Scientist: The target is an ArsR/SmtB family transcription factor from Nocardia.

Target sequence: MSERGVKGSDDDRVFKALASATRRRMLDALKAGSLTTGELCAQLPELDRTTVLQHLRVLEQAELVIGRKVGRERHLSLAPLPIKRIYDRWIGEYARAAVELLDELDSGT

Starting binder: SIIARFKRRLASIFKRYNKKFQNAFDEIDDLRRRDDDDDDRRRRRRRLSAAIANLFDIFFDFPYEITDFFRDVFRFFGSSSAARRFLRALQ

In silico complex, binder last:
Amino acid sequence: MSERGVKGSDDDRVFKALASATRRRMLDALKAGSLTTGELCAQLPELDRTTVLQHLRVLEQAELVIGRKVGRERHLSLAPLPIKRIYDRWIGEYARAAVELLDELDSGT
Amino acid sequence: SIIARFKRRLASIFKRYNKKFQNAFDEIDDLRRRDDDDDDRRRRRRRLSAAIANLFDIFFDFPYEITDFFRDVFRFFGSSSAARRFLRALQ
Repeated sequence: MSERGVKGSDDDRVFKALASATRRRMLDALKAGSLTTGELCAQLPELDRTTVLQHLRVLEQAELVIGRKVGRERHLSLAPLPIKRIYDRWIGEYARAAVELLDELDSGT
Repeated sequence: SIIARFKRRLASIFKRYNKKFQNAFDEIDDLRRRDDDDDDRRRRRRRLSAAIANLFDIFFDFPYEITDFFRDVFRFFGSSSAARRFLRALQ
């Protein structure tokens, strides 16, 4: 199967990761700075640790979060690369498509 | 015309957010470019974290601006024949 004929999985992972309100709240918690896994769990007390780790794996697979081991703890932080990829591929094209759509409405034939 | 007014507003939203994204990426790139000693590295690490958080804020705010814009378009054109033409044009 052609690499160009199959949709890129990197963007799919990002959109899958963002489709969960829980994962969006985890990202919000990391905006104040790096957290350990324990600190992240503490900010989501309605979830047990296993559930938080499952969500964290999805965020890490999407590259929205990176973990770094310091001693016996993992420090988690937000990562910008997936947003840059989406910006480069999508937002510019989306702006152009939206303006073209409005142009079609204005020409009204 | 009202369509021209909507087009200018949409272009303004995209222009503002394109600049916000570019400024955020430039700041992140600048902060990552340099090798520092421990004191400067700790301060730069804090600034880098804040810059990335700001990028995430911009990224999450942008879809709501677009959604609010199109909600206003549909609210204005509601059940009118203009709204039906607009919706067909989107398909």

All structures and binding effects discussed here are computed predictions rather than measurements.

In the first trial, does Lys7Ala/Phe60Met reduce the binder's hold on the target?

Colleague: No, the predicted hold becomes firmer. In helix 1, Ala7 gives up lysine's contact with target Leu102 and salt bridge to Asp103, while binder Lys15 gains target Val99. In helix 2, Met60 lies against target Arg24, where phenylalanine met Leu18. These contacts don't readily explain the gain, but both mutations enter the current lead.

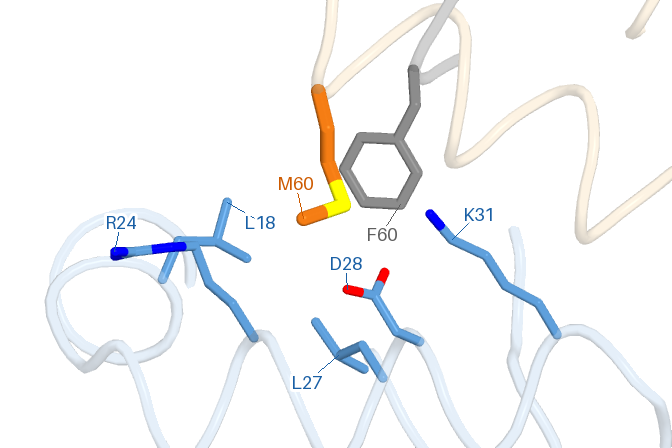
Phe60Met near target Leu18 and Arg24, with the old side chain gray, the new one orange and target residues blue. Here and below, any dashes link polar atoms that lie close in one sampled model; the description keeps to bonds found in a majority of the models.

Scientist: What happens to binding with Phe14Met/Phe59Leu?

Colleague: Predicted binding gets much weaker. Met14 keeps target Tyr94 and Ala95 and adds Ile91. Leu59 keeps target Leu18 and Ile83 but loses Val14 and Ile86, so leucine may be too small to span that hydrophobic patch.

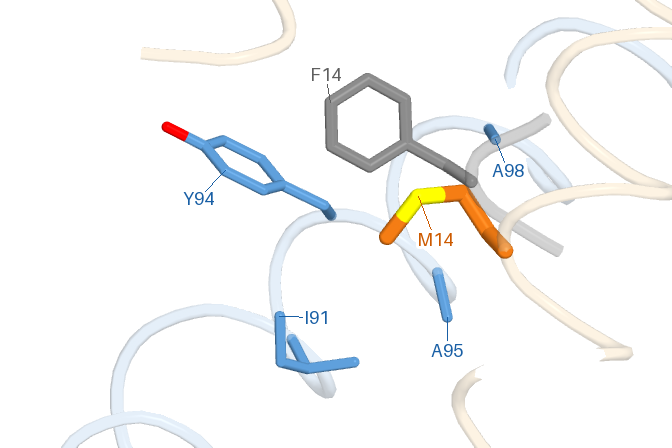
Phe14Met beside target Ile91, Tyr94 and Ala95.

Scientist: Briefly: Phe25Val/Phe56Val and binding?

Colleague: Severely impaired, in the prediction, with no reliable placement of the binder. In the current lead, Phe25 covers target Ile83, Lys84 and Tyr87, and Phe56 sits among target Leu27, Leu64, Leu78, Ala79 and Ile83. Two short valines probably cannot replace that much nonpolar surface.

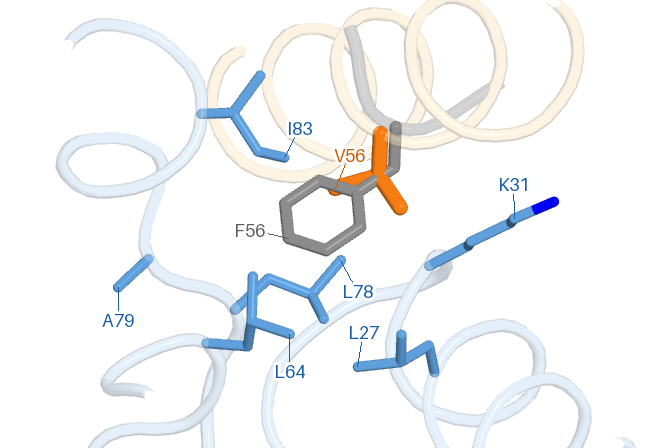
Phe56Val among target Leu27, Leu64, Leu78 and Ile83.

Scientist: Does Ala4Arg/Thr67Ser loosen the hold?

Colleague: No, the modelled hold is about the same. Arg4, early in helix 1, rests on target Leu105, which alanine only grazes, without evident benefit. Binder position 67 has no lasting target contact either way. Neither mutation is kept.

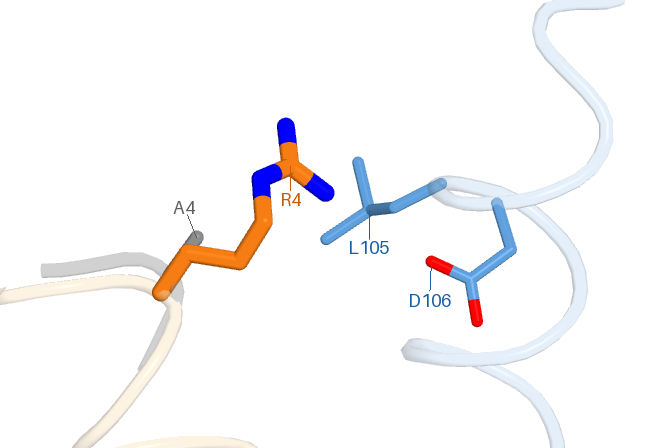
Ala4Arg beside target Leu105 and Asp106.

Scientist: What if we go with Phe14Met/Pro63Leu/Phe70Val?

Colleague: Predicted binding is roughly unchanged, so the current lead stands. Met14 again adds target Ile91, Leu63 reaches target Phe15 where proline had no stable partner, and binder position 70 stays off the interface. Since Phe14Met is tolerated here, Phe59Leu looks the likelier cause of the second trial's loss.

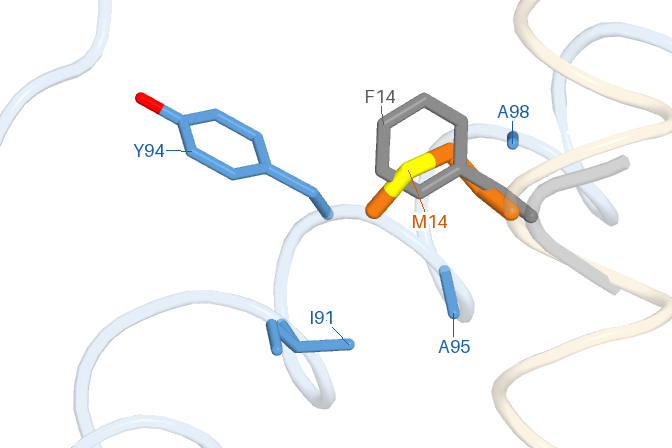
Phe14Met with target Ile91, Tyr94, Ala95 and Ala98.

Scientist: In short, Leu55Val/Phe56Glu?

Colleague: It greatly impairs computed binding, and no dependable complex emerges. The current lead's Leu55 rests on target Pro80 and Ile83. Valine shortens that side chain, while glutamate would bring a charge into the leucine-lined pocket next door, probably at a high cost in shed water.

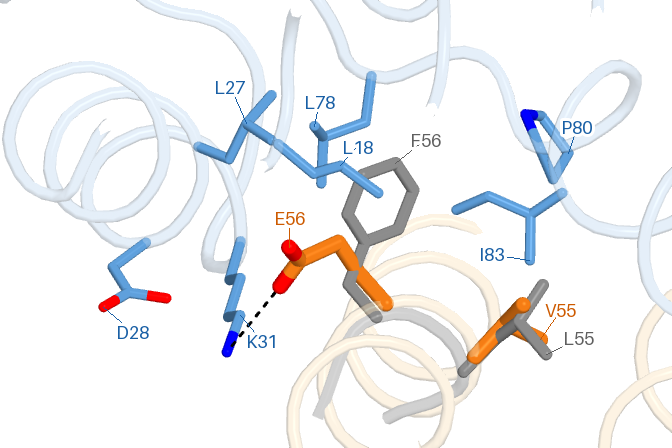
Leu55Val/Phe56Glu near target Leu27, Leu78, Pro80 and Ile83.

Scientist: Does Phe14Tyr/Phe56Val weaken the binder's grip?

Colleague: Yes, the predicted grip is much reduced. Tyr14 retains target Tyr94 but loses Ala95, and Val56 reaches only Ile83 in the target's pocket. An underfilled pocket is a plausible cause, though the tyrosine may contribute.

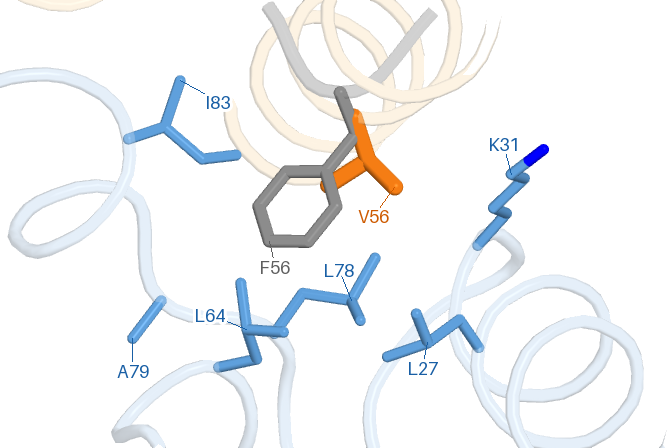
Phe56Val with target Leu27, Leu78 and Ile83.

Scientist: What does Gln22Glu/Ala53Leu/Met60Leu do to binding?

Colleague: Binding is predicted to weaken. Binder position 22 still only skims target Tyr87, and Leu60 trades target Arg24 for Leu18. Leu53 extends beyond alanine's partner, target Lys31, to Leu27, Asp28 and Leu78. However, binder Phe56 loses target Leu78, and binder Asp57 loses its salt bridge to target Lys31. The larger residue 53 may be crowding its neighbors.

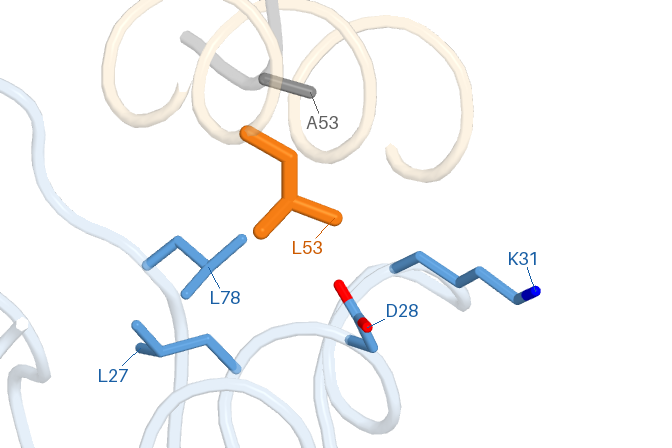
Ala53Leu against target Leu27, Asp28, Lys31 and Leu78.

Scientist: Briefly: Ala11Glu/Leu55Met/Phe56Ser?

Colleague: Expected binding falls sharply, and the binder's position becomes uncertain. Ala11 had nestled against target Ala98 and Leu102, a nonpolar spot unlikely to welcome glutamate. Met55 remains hydrophobic, but Ser56 is small and polar where the pocket had held a ring. Their effects can't be separated.

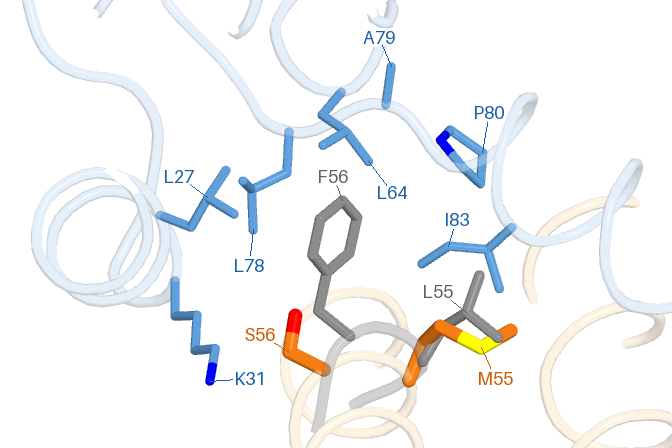
Leu55Met/Phe56Ser laid onto the earlier design's pose, near target Leu78, Pro80 and Ile83.

Scientist: Does Phe14Met/Asn18Asp/Asp39Glu reduce the hold?

Colleague: No, the computed hold is essentially unaffected, and the current lead stays. Met14 preserves the contacts with target Tyr94 and Ala95. Asp18, shaped much like asparagine, keeps the hydrogen bond to target Tyr87. Binder position 39 has no regular target partner before or after.

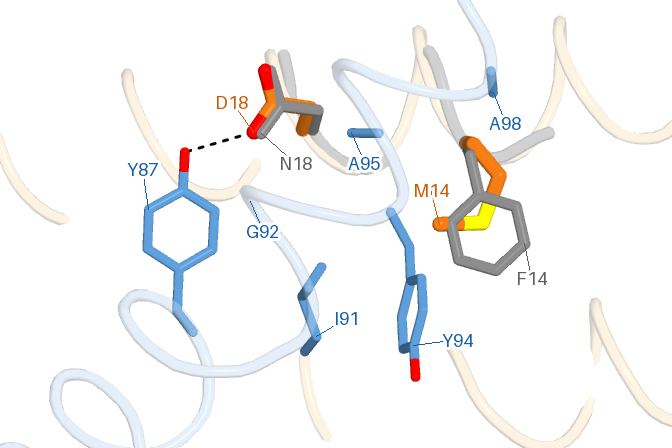
Phe14Met/Asn18Asp near target Tyr87, Tyr94 and Ala95.

Scientist: What happens with Ala7Gly/Leu55Ile/Phe56Tyr?

Colleague: Modelled binding gets weaker. Tyr56 keeps most pocket contacts and hydrogen-bonds to the backbone of target Leu64 and Ala79, which may not repay burying its hydroxyl. Ile55 loses target Pro80, and Gly7, still marginal to the interface, could destabilize helix 1. Any of these might be responsible.

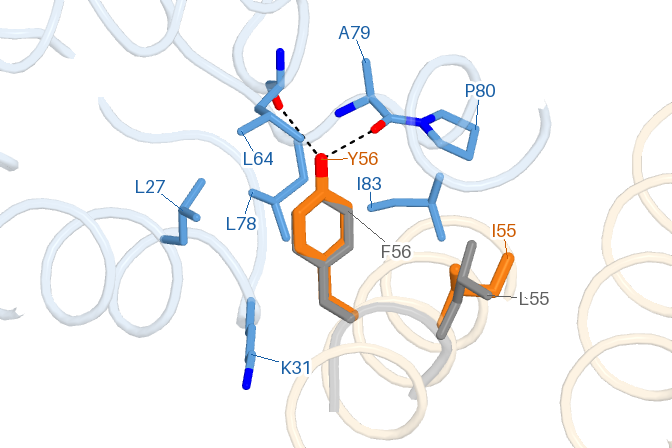
Leu55Ile/Phe56Tyr among target Leu64, Ala79, Pro80 and Ile83.

Scientist: In brief, Ile52Ala/Phe62Tyr and binding?

Colleague: It is predicted to suffer badly. Ile52 lies across target Leu78 and Pro80, whereas alanine merely brushes Leu78. Tyr62 keeps phenylalanine's contact with target Ile91. The lost hydrophobic packing is the more visible explanation, although the new hydroxyl could also cost something.

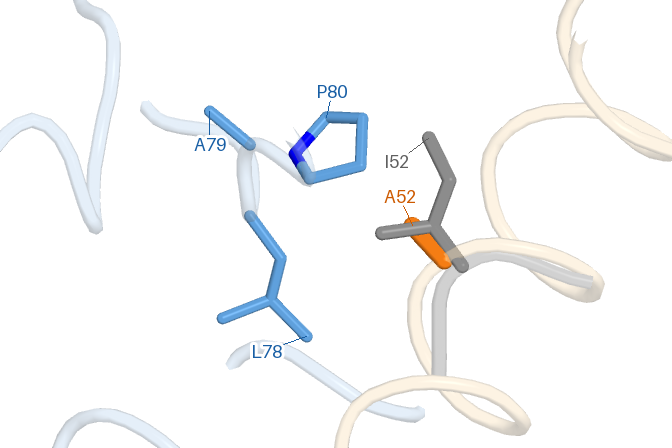
Ile52Ala beside target Leu78, Ala79 and Pro80.

Scientist: Does Gln22Arg/Pro63Leu/Thr67Ser loosen the hold?

Colleague: No, the predicted hold is firmer, and all three join the current lead. Leu63 adds a contact with target Phe15, Arg22 remains at the fringe of target Tyr87, and Ser67 stays off the interface. Binder Phe14 also gains target Ile91, and binder Met60 moves from target Arg24 to Leu18. Broader hydrophobic contact may help, but Pro63Leu and Thr67Ser each appeared in a neutral trial, so no single mutation earns the credit.

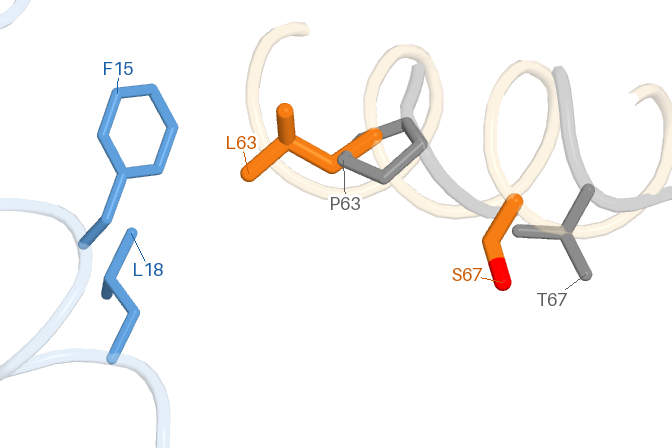
Pro63Leu/Thr67Ser with target Phe15 and Leu18.

Scientist: What if we go with Ala53Glu/Phe56Lys/Phe62Leu?

Colleague: Predicted binding gets far weaker, with no trustworthy bound arrangement. Lys56 would put a charge in the hydrophobic pocket, which probably suits it no better than glutamate. Glu53 also adds bulk and charge beside target Lys31, and Leu62 removes the ring that met target Ile91, so the cause may be shared.

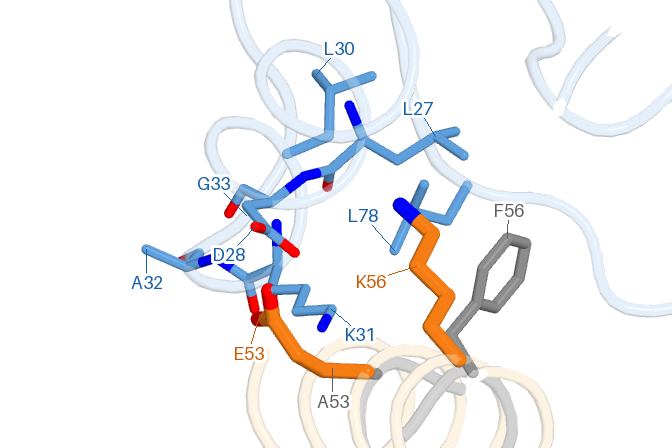
Ala53Glu/Phe56Lys laid onto the earlier design's pose, near target Leu27, Lys31 and Leu78.

Scientist: Briefly: Ser49His/Ile66Leu?

Colleague: No real effect on computed binding, and neither is kept. In helix 2, Ser49 grazes target Lys31, and histidine also skims Gly33, Ser34 and Ser77. Leu66 newly brushes target Trp90. Such glancing contacts apparently add little.

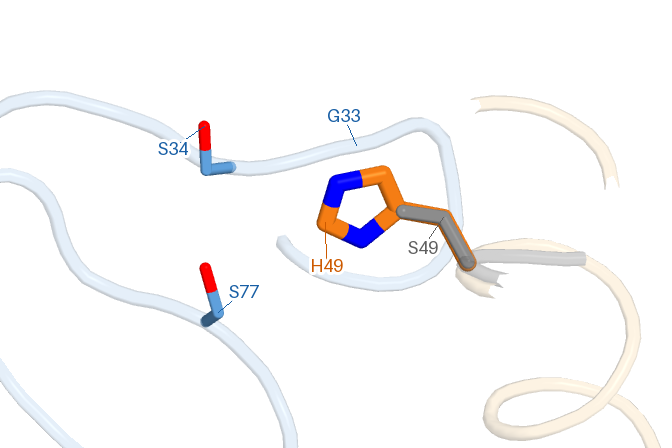
Ser49His near target Gly33, Ser34 and Ser77.

Scientist: Does Leu10Gly/Phe14Met/Arg84Ala reduce the hold?

Colleague: No, the expected hold is much the same, leaving the current lead in place. Met14 retains target Ile91, Tyr94 and Ala95 and adds Ala98, again suggesting that a flexible hydrophobic chain can stand in for this ring. Binder positions 10 and 84, the latter in helix 3, have no persistent target contact in either design.

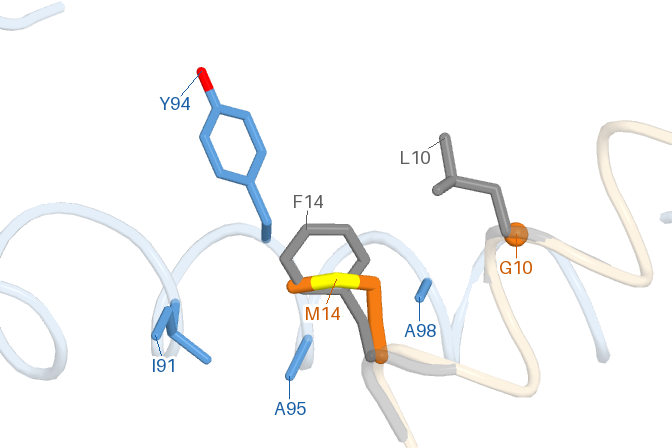
Leu10Gly/Phe14Met with target Ile91, Tyr94, Ala95 and Ala98.

Scientist: What happens to binding with Ala53Tyr/Phe62Arg?

Colleague: It gets much weaker in the prediction, and the binder shifts. Tyr53 spreads beyond target Lys31 to Leu27, Asp28 and Leu78, hydrogen-bonding to Asp28. Arg62 leaves target Ile91 for Trp90. Meanwhile binder Arg8, Asn18 and Phe21 lose target Leu105, Ala95 and Ile91, respectively. Bulk at 53 or charge at 62 may displace the binder at helix 1's expense.

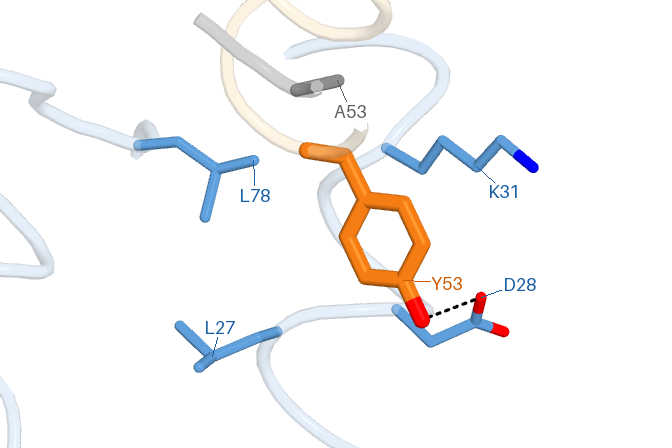
Ala53Tyr against target Leu27, Asp28, Lys31 and Leu78.

Scientist: Which design comes out best overall?

Colleague: The one carrying Lys7Ala/Gln22Arg/Phe60Met/Pro63Leu/Thr67Ser. It is predicted to bind better than the starting design, with a confidently modelled interface.

Final binder: SIIARFARRLASIFKRYNKKFRNAFDEIDDLRRRDDDDDDRRRRRRRLSAAIANLFDIFMDFLYEISDFFRDVFRFFGSSSAARRFLRALQ

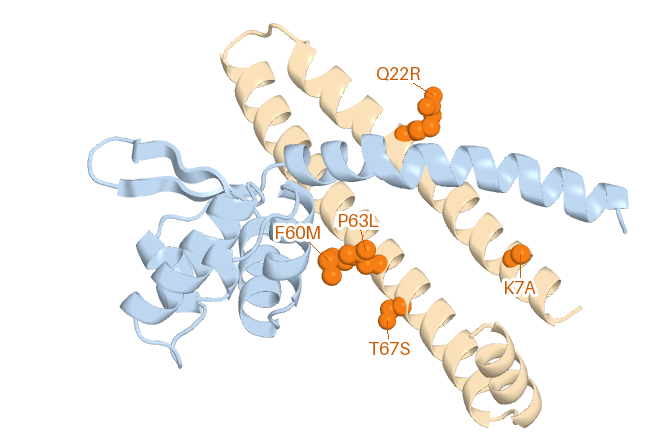
The whole final complex, with the target pale blue, the binder pale orange and side chains that differ from the start as orange spheres.

Scientist: So what does this target want from a binder?

Colleague: The predictions favor broad hydrophobic coverage by two helices. On helix 2, keep Phe56 in the pocket formed by target Leu27, Leu64, Leu78, Ala79 and Ile83. Every trial replacing it fares worse, though always alongside other mutations. Around it, the favored design has Ile52 and Leu55 against target Pro80, Phe59 across target Leu18, Ile83 and Ile86, and Phe62 on target Ile91. Nonpolar Met60 and Leu63 meet target Leu18 and Phe15, while a small Ala53 seems to leave room for Asp57 to pair with target Lys31.

On helix 1, aromatic Phe21 and Phe25 lie against target Tyr87, and binder position 18 hydrogen-bonds to it as asparagine or aspartate. Binder position 14 accepts phenylalanine or methionine, and Arg8, Ala11 and Lys15 cover the target's stretch from Ala98 to Leu105.

The predictions argue against shrinking the central hydrophobic side chains, placing charged or polar groups at binder positions 56 and 62, and enlarging position 53. Extra contacts or hydrogen bonds do not appear to compensate for disturbed core packing.